# A nanobody against a bacterial T9SS type A sorting domain-containing protein

Target sequence: MVWKRALSDFGITSVNQINDEIPSGFELKQNYPNPFNPSTSIQFSVQSSRYVSLKVYDVVGREIATLVNNELPAGSYKYDFDGSKLSSGIYFYRLISGSFSEIKKMALIK

Starting nanobody, numbered sequentially along the chain: QVQLVESGGGLVQAGGSLRLSCAASGSISNVPREGWYRQAPGKQRELVAAIIFDIYIHYADSVKGRFTLSRDNAKNTVYLQMNSLKPEDTAVYYCNVKLRGNYWGQGTQVTVSS

In silico complex, binder last:
């Protein structure tokens, strides 16, 4: 049985654990709503306690935000992303954790 | 490290076509940006076209409809097909790959005569 640790032990305050269930695998979900204005929810899961990178990029591949860049315990997570300071357009978000790498496209329409 | 080798530049009359090639020293996929920049004398280097995360192709407004970016994964090569060339397309063209930092080729000269 894996010892569960609180997110505050990792100094993480902007990502929320959805429940205590251990996911069957790593996953990056499509943001919802999409298109969004100005906020959207990005959900992902981590199969085992690992370092996680979740970053946002613009249409020319420029990194514009880092949403998660910390070790996370195994679990399912939600990040409420606020695009209020961004221009309307297409953005990309990428989850990297170990060998897992997934990318999704999202549309901000203000 | 990634090494990038451009080819295909040259002199062409306005209205003509050229195809630029950029061969990479290793397999690169799912990178934030892979494509072409150009720099005319006395101007800043500007983005021409790029493949973004293997799922989106961005073109500068000045080249849309005239230039086409494509990739041959078997050869680790990116191609820029340039049609309907104009004198204002004259520049040194640089292959670019963005990972954590930027990697650049040596540049290839494209000259479009009127």

All structures and effects here come from comparing computed models, not from measurements.

## CDR1 beside target Gly61 and Arg94

Q: In trial 1, what is the expected binding outcome of p.Pro32Gly in the binder?

A: Probably diminished binding. Pro32 rests against Gly61 in a target loop, whereas glycine keeps no steady contact. Binder Phe53 also loses its packing on target Arg94. Removing the proline ring probably both empties a space and loosens CDR1. The starting design remains the current lead.

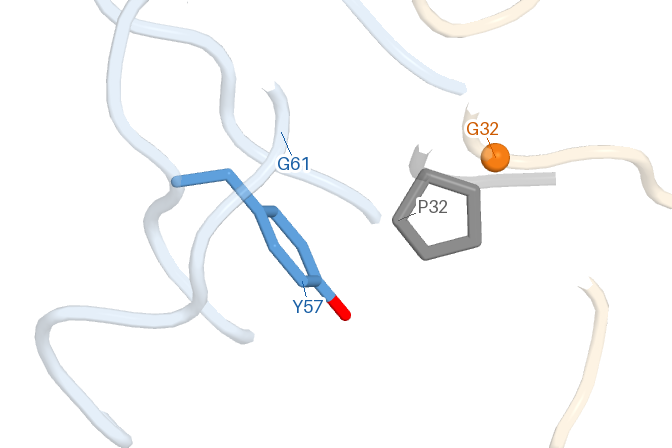
The p.Pro32Gly substitution, old side chain gray and new orange, with target Tyr57 and Gly61 in blue. Dashes in these pictures mark polar contacts in a single prediction; a bond that most other predictions lack is treated as absent in the text.

Q: Trial 2 statement: p.Asn30Tyr would impair recognition of the target. True?

A: True, recognition is predicted to suffer. The backbone of binder Asn30 hydrogen-bonds to target Arg94, but Tyr30 only grazes that arginine, and binder Phe53 again loses contact with it. The bulky ring may disturb the arrangement around Arg94. Asn30 stays.

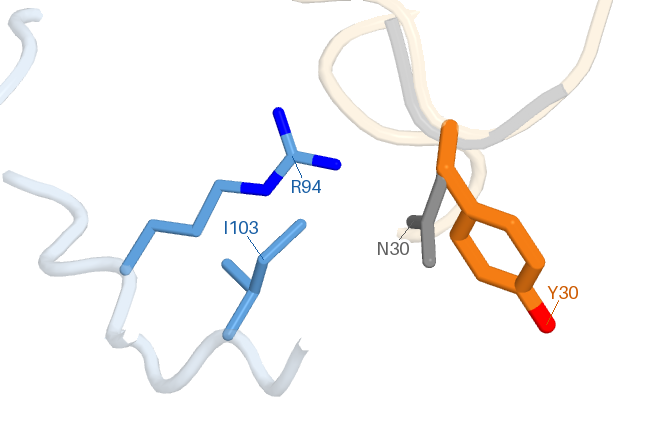
The p.Asn30Tyr substitution with target Arg94 and Ile103.

## CDR2 and CDR3 at the target's strands and loop

Q: For trial 3, classify the effect of p.Phe53Ser with p.Lys98Ala on interface affinity: enhancing, neutral, or detrimental?

A: Strongly detrimental, as predicted. In the current lead, Phe53 in CDR2 lies against target Tyr57, Phe92, Arg94 and Ile103, all on strands, while Lys98 in CDR3 touches target Gly61. The variant cannot be placed reliably on the target. Both substitutions remove packing surface, so their shares cannot be separated, and neither is kept.

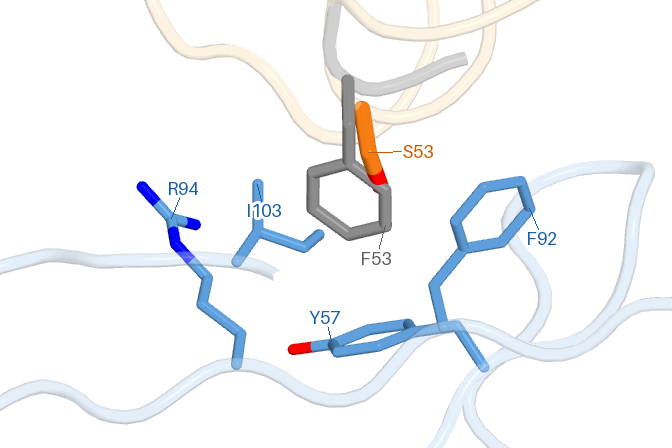
The p.Phe53Ser substitution, laid onto the earlier design's pose, with target Tyr57, Phe92, Arg94 and Ile103.

Q: In trial 4, would you expect p.Phe53Tyr to destabilise the binder–target complex?

A: Yes, it is likely to be severely destabilised. Tyrosine adds just a hydroxyl to the ring that packs on target Tyr57, Phe92, Arg94 and Ile103, yet no dependable binding arrangement emerges. This largely hydrophobic site may lack either room or a hydrogen-bond partner for the hydroxyl. Phe53 stays.

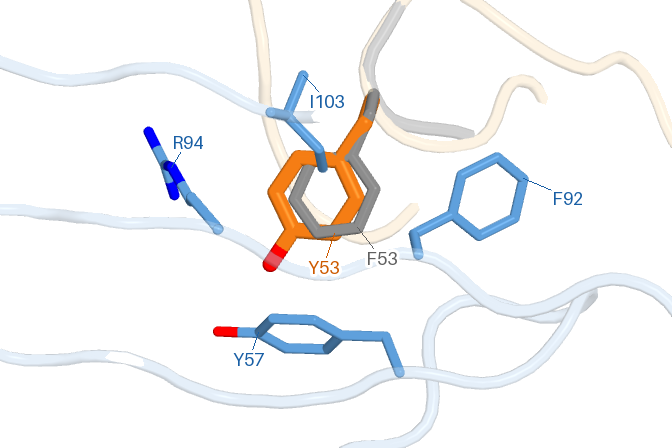
The p.Phe53Tyr substitution, laid onto the earlier design's pose, with target Tyr57, Phe92, Arg94 and Ile103.

## CDR1 beside target Tyr57 and Gly61

Q: In trial 5, is binding to the target diminished in the p.Pro32Ile variant?

A: No; it is predicted to be enhanced. Binder Ile32 packs on target Gly61 just as proline does, so the contacts alone do not explain the gain. Glycine leaves the target's backbone exposed, and a branched hydrophobic side chain may cover it more snugly. This variant becomes the current lead.

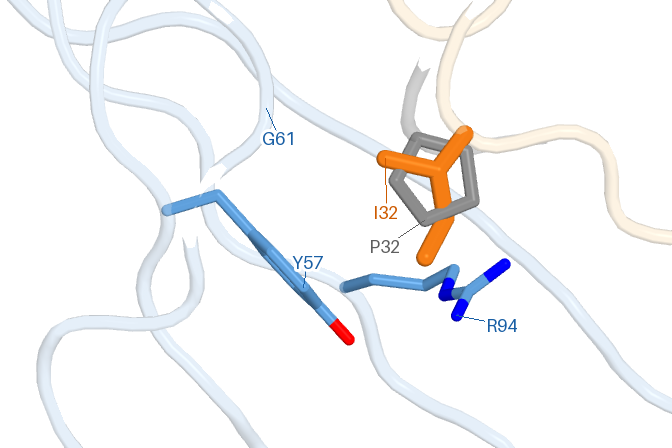
The p.Pro32Ile substitution with target Tyr57, Gly61 and Arg94.

Q: In trial 6, what is the expected binding outcome of p.Ile32Leu?

A: Probably greatly diminished binding. Binder Leu32 touches target Tyr57 but gives up the Gly61 contact made by isoleucine. The two isomers branch at different carbons, so shape appears to matter more than hydrophobicity alone. Ile32 is retained.

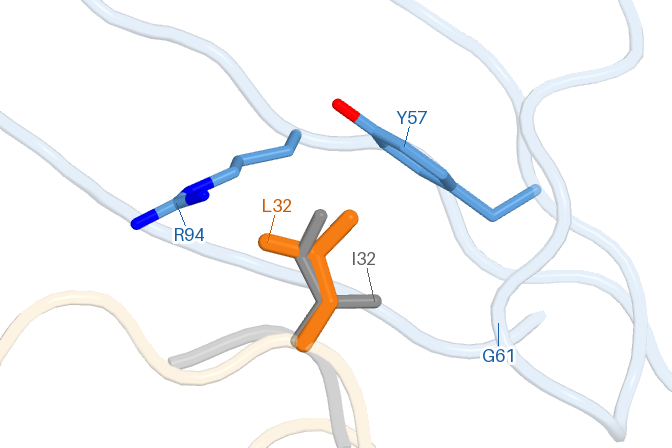
The p.Ile32Leu substitution with target Tyr57, Gly61 and Arg94.

## CDR2 around target Phe92

Q: Trial 7 statement: combining p.Phe53Ser, p.Ile55Gly and p.Tyr56Ser would impair recognition of the target. True?

A: True, recognition is predicted to be badly impaired. All three original binder residues pack on target Phe92. Phe53 and Ile55 also reach target Ile103, and Tyr56 reaches Val59. With small residues in their place, the model finds no convincing complex, probably because much of the hydrophobic contact surface is gone. No single substitution can be blamed, and all are dropped.

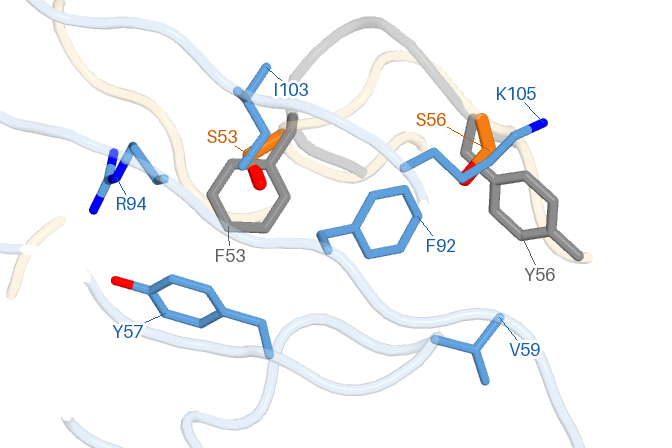
The p.Phe53Ser and p.Tyr56Ser substitutions, laid onto the earlier design's pose, with target residues including Tyr57, Val59, Phe92 and Ile103.

## CDR1 beside target Arg94 and Ile96

Q: For trial 8, classify the effect of p.Asn30Leu on interface affinity: enhancing, neutral, or detrimental?

A: Enhancing, according to the prediction. In the current lead, binder Asn30 hydrogen-bonds to target Ser101 and, through its backbone, to Arg94. Leucine loses the Ser101 bond, keeps the backbone bond and packs on target Ile96. Binder Ile32 also gains contact with target Tyr57. Unlike tyrosine, leucine seems to add nonpolar contact without disturbing Arg94. This variant becomes the current lead.

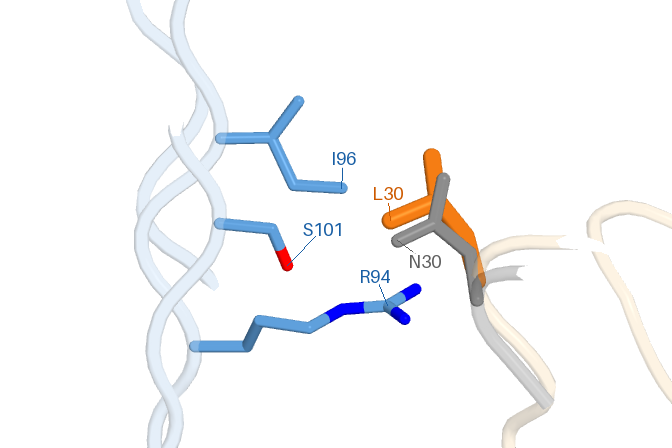
The p.Asn30Leu substitution with target Arg94, Ile96 and Ser101.

## Around the target's Val59–Gly61 loop

Q: In trial 9, would you expect p.Arg33Ala, p.Ile52Thr and p.Asn102Asp together to destabilise the complex?

A: No, the complex is likely stabilised. Binder Arg33 hydrogen-bonds to the backbone of target Val60, whereas alanine only brushes Val60 and Gly61. Binder Ile52 packs on target Val60 and Phe92; threonine packs on Val59 and Phe92 and hydrogen-bonds to the Val59 backbone. Binder position 102 has no steady contact before or after.

Elsewhere, binder Ala50, His58 and Lys98 pick up contacts with target Val60, Val59 and Gly61, respectively. Smaller side chains may let the loop settle closer, although no substitution earns the credit alone. All three enter the current lead.

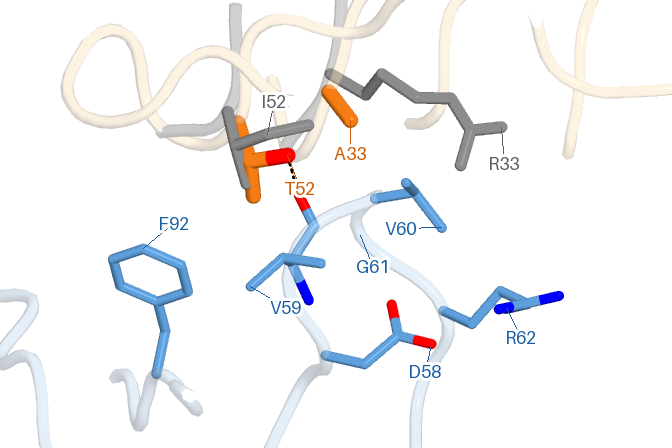
The p.Ile52Thr and p.Arg33Ala substitutions with target Asp58 through Arg62 and Phe92.

Q: In trial 10, is binding diminished in the variant carrying p.His58Ser and p.Leu99Met?

A: No; the prediction is enhanced binding. Binder His58 packs on target Val59 and Val60, which serine scarcely reaches. Neither leucine nor methionine at binder position 99 holds a steady contact. The contacts leave the gain unexplained, but suggest that the histidine's packing is dispensable. Both substitutions join the current lead.

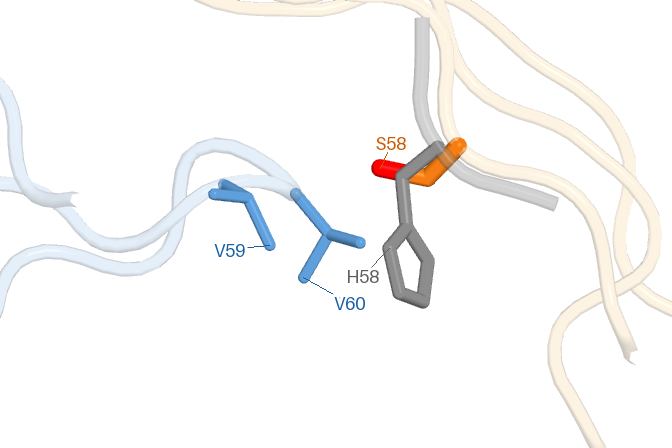
The p.His58Ser substitution with target Val59 and Val60.

## The target's strand face around Arg94 and Ile103

Q: In trial 11, what is the expected binding outcome of p.Leu30Phe with p.Phe53Tyr?

A: Probably much weaker binding. In the current lead, both binder positions meet target Arg94, Leu30 by a backbone hydrogen bond and Phe53 by packing. The variant has no trustworthy placement. Since Tyr53 has this effect alone in trial 4, little can be concluded about Phe30. Neither is kept.

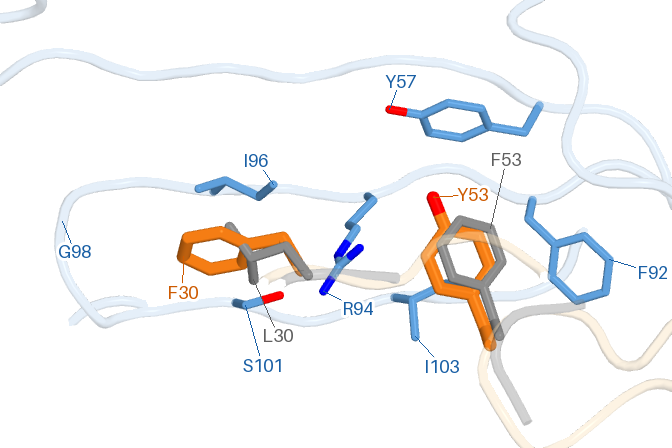
The p.Phe53Tyr and p.Leu30Phe substitutions with target residues including Tyr57, Phe92, Arg94, Ile96 and Ile103.

Q: Trial 12 statement: p.Val31Pro, p.Phe53Gly and p.Lys98Arg together would impair recognition. True?

A: True, the modelled impairment is large. Binder position 31 only skims target Arg94 as either residue. Gly53 trades the ring's broad packing for a faint touch on target Ile103, while binder Ile32 gains contacts with Arg94 and Ile103. Binder Arg98 keeps lysine's Gly61 contact and hydrogen-bonds to the target's Val60 backbone, but also lies against the positively charged target Arg62. The missing ring and charge repulsion could both contribute. The current lead is unchanged.

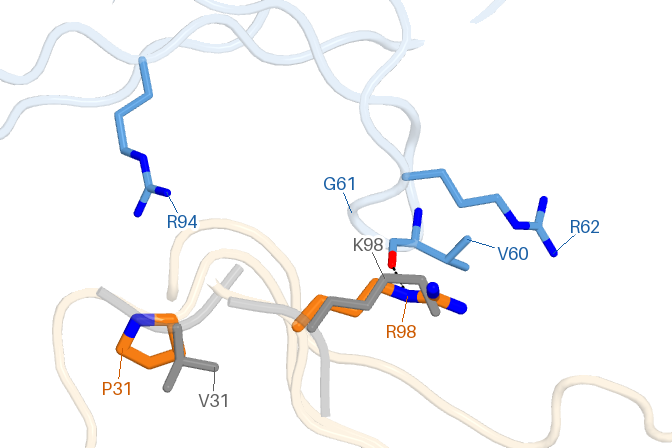
The p.Lys98Arg and p.Val31Pro substitutions with target Val60, Gly61, Arg62 and Arg94.

Q: For trial 13, classify the effect of p.Phe53Tyr alone on affinity in the current lead: enhancing, neutral, or detrimental?

A: Predicted to be highly detrimental. Binder Phe53 still sits against target Tyr57, Phe92, Arg94 and Ile103, and tyrosine again leaves the placement uncertain. The substitutions adopted since trial 4 apparently do nothing to accommodate a hydroxyl here, so Phe53 remains.

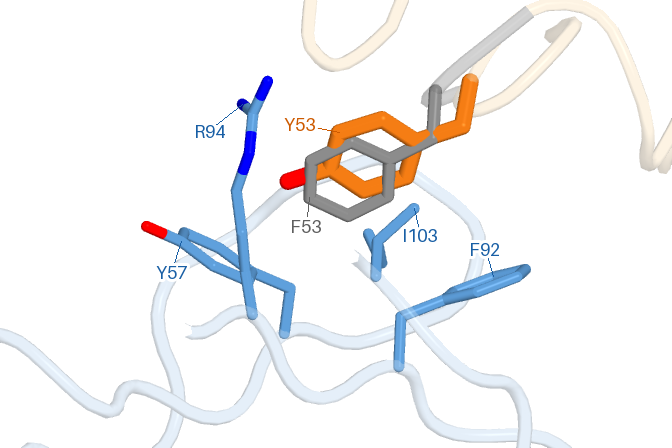
The p.Phe53Tyr substitution with target Tyr57, Phe92, Arg94 and Ile103.

Q: In trial 14, would you expect p.Leu30Val, p.Val31Ile and p.Phe53Pro to destabilise the complex?

A: Yes, severe destabilisation is likely. Binder Leu30 bonds to target Arg94 through its backbone, Val31 hardly touches it, and Phe53 spans the neighbouring strand residues. No reliable arrangement survives the substitutions. Proline lacks the aromatic ring's reach and constrains the backbone, making it a plausible but unproven cause. None is carried forward.

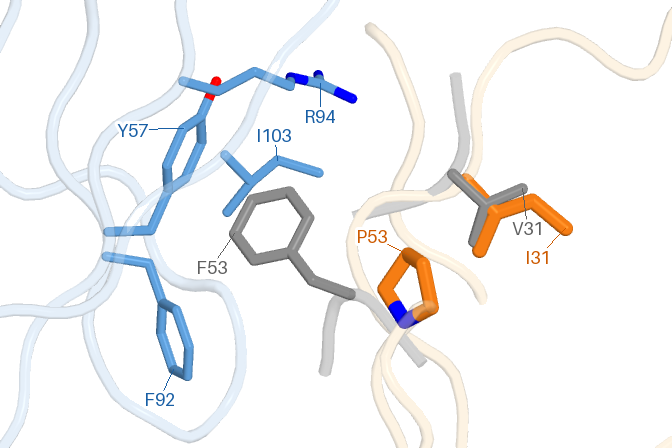
The p.Phe53Pro and p.Val31Ile substitutions, laid onto the earlier design's pose, with target Tyr57, Phe92, Arg94 and Ile103.

Q: In trial 15, is binding diminished in the variant with p.Ile32Leu, p.Phe53Tyr and p.Ile55Phe?

A: Yes, it is predicted to be sharply diminished. In the current lead, binder Ile32 packs on target Tyr57 and Gly61, and Phe53 and Ile55 share target Phe92. The variant cannot be positioned with confidence. Leu32 and Tyr53 each fare very poorly alone, so the effect of Phe55 remains unknown. All are discarded.

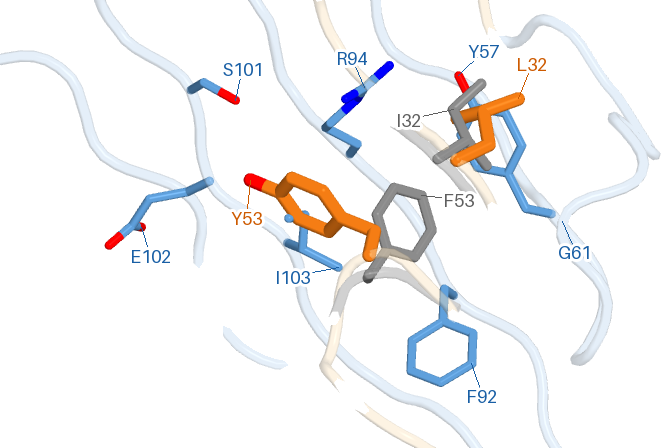
The p.Phe53Tyr and p.Ile32Leu substitutions, laid onto the earlier design's pose, with target residues including Tyr57, Gly61, Phe92 and Arg94.

## The target loop from Val60 to Arg62

Q: In trial 16, what is the expected binding outcome of p.Ser58Tyr with p.Lys98Arg?

A: Probably diminished binding. Binder Tyr58 packs on target Val60, which serine hardly reaches. Binder Arg98 keeps lysine's packing on target Gly61 and adds hydrogen bonds to the backbone of Val60 and Gly61, but again approaches target Arg62. Repulsion there, or bulk at position 58, may outweigh the added contacts. Ser58 and Lys98 stay.

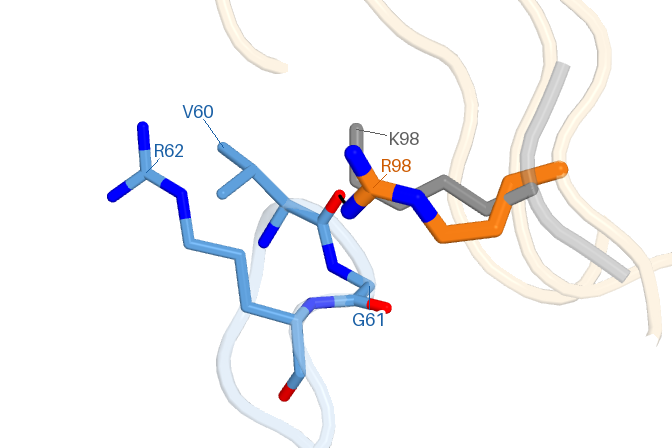
The p.Lys98Arg substitution with target Val60, Gly61 and Arg62.

Q: Trial 17 statement: p.Ile32Leu with p.Ala50Ser would impair recognition. True?

A: True, a large loss is predicted. Binder Ser50 packs on target Val60, where alanine makes only marginal contact. Leu32 keeps isoleucine's contact with target Tyr57 but loses Gly61. The binder also loses Leu30's backbone bond to target Arg94 and Ile55's packing on target Phe92. The resemblance to trial 6 points toward leucine, though serine may contribute. Neither is adopted.

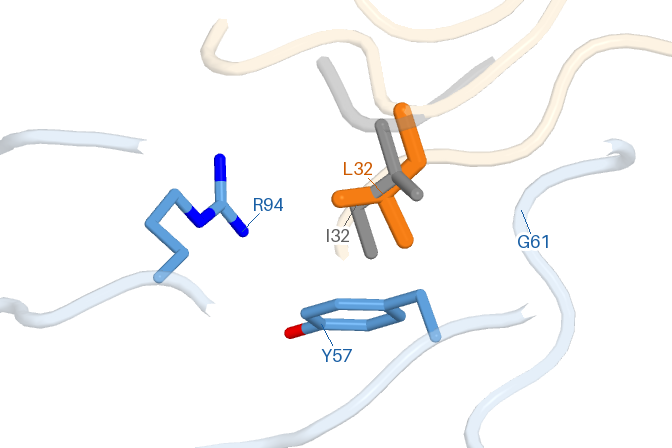
The p.Ile32Leu substitution with target Tyr57, Gly61 and Arg94.

## CDR2 between target Phe92 and Val59

Q: For trial 18, classify the effect of p.Ile55Leu on interface affinity: enhancing, neutral, or detrimental?

A: Very detrimental, in the model. Binder Ile55 packs on target Phe92, whereas leucine makes no lasting contact. As at position 32, branching next to the backbone probably puts isoleucine's bulk where the target can meet it. Ile55 is retained.

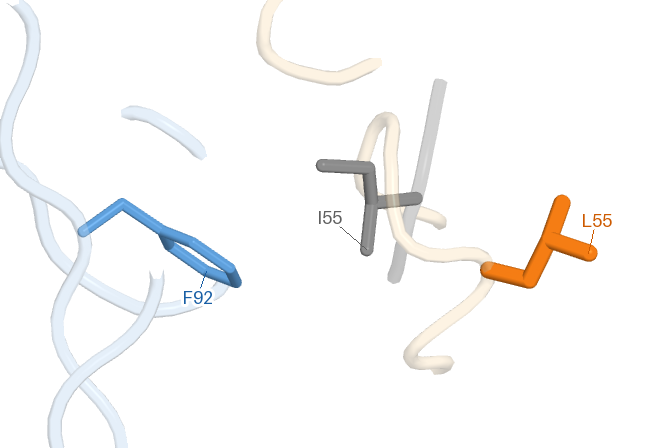
The p.Ile55Leu substitution with target Phe92.

Q: In trial 19, would you expect p.Leu30Glu, p.Ala50Ile and p.Thr52Phe to destabilise the complex?

A: Yes, it is likely to be greatly destabilised. In the current lead, binder Leu30 bonds to target Arg94, Ala50 grazes target Val60, and Thr52 packs on target Val59 and Phe92 while bonding to the Val59 backbone. The variant yields no credible placement. Phenylalanine cannot make threonine's side-chain hydrogen bond, and larger residues at 50 and 52 may crowd the loop, but the three effects cannot be separated. None is kept.

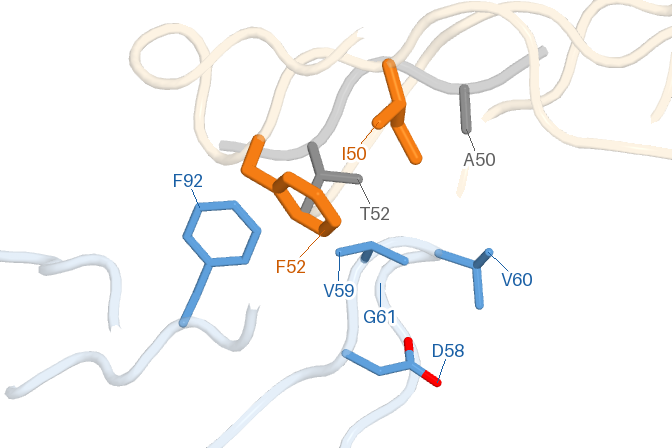
The p.Thr52Phe and p.Ala50Ile substitutions with target Asp58 through Gly61 and Phe92.

## The whole interface

The best design overall comes from trial 10 and carries p.Asn30Leu, p.Pro32Ile, p.Arg33Ala, p.Ile52Thr, p.His58Ser, p.Leu99Met and p.Asn102Asp. It is predicted to bind far better than the starting nanobody, and its interface is modelled with confidence.

Final sequence: QVQLVESGGGLVQAGGSLRLSCAASGSISLVIAEGWYRQAPGKQRELVAAITFDIYISYADSVKGRFTLSRDNAKNTVYLQMNSLKPEDTAVYYCNVKMRGDYWGQGTQVTVSS

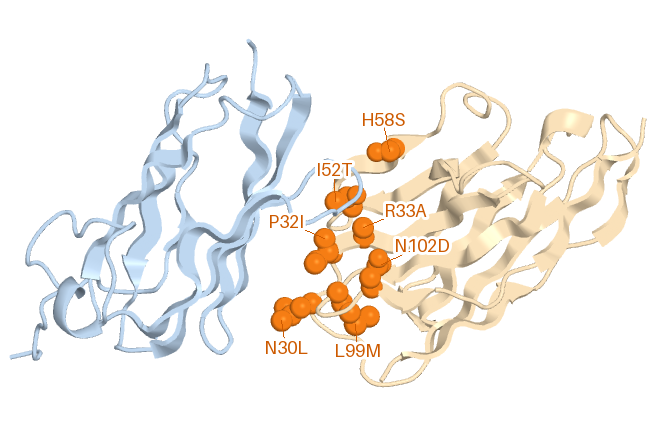
The final complex, target pale blue and binder pale orange, with side chains that differ from the start as orange spheres.

On the target's strands, the predictions favor closely fitted hydrophobic side chains. Binder Phe53 is central, covering target Tyr57, Phe92, Arg94 and Ile103. Beside it, Ile55 meets target Phe92, and Tyr56 lies on target Val59, Ile90 and Phe92. Leucine suits binder position 30, preserving the backbone bond to target Arg94.

Along the target loop, the predictions favor binder Ile32 against Tyr57 and Gly61, with framework Leu47 on Val60 and Lys98 on Gly61. The best design also has a small hydrogen-bonding threonine at 52 and small residues at 33 and 58, although these are supported only in combination.

The predictions argue against replacing Phe53, even with tyrosine, against leucine at 32 or 55, and against glycine at 32 or tyrosine at 30. More tentatively, they discourage arginine at 98, near target Arg62, and extra bulk at 50 and 52.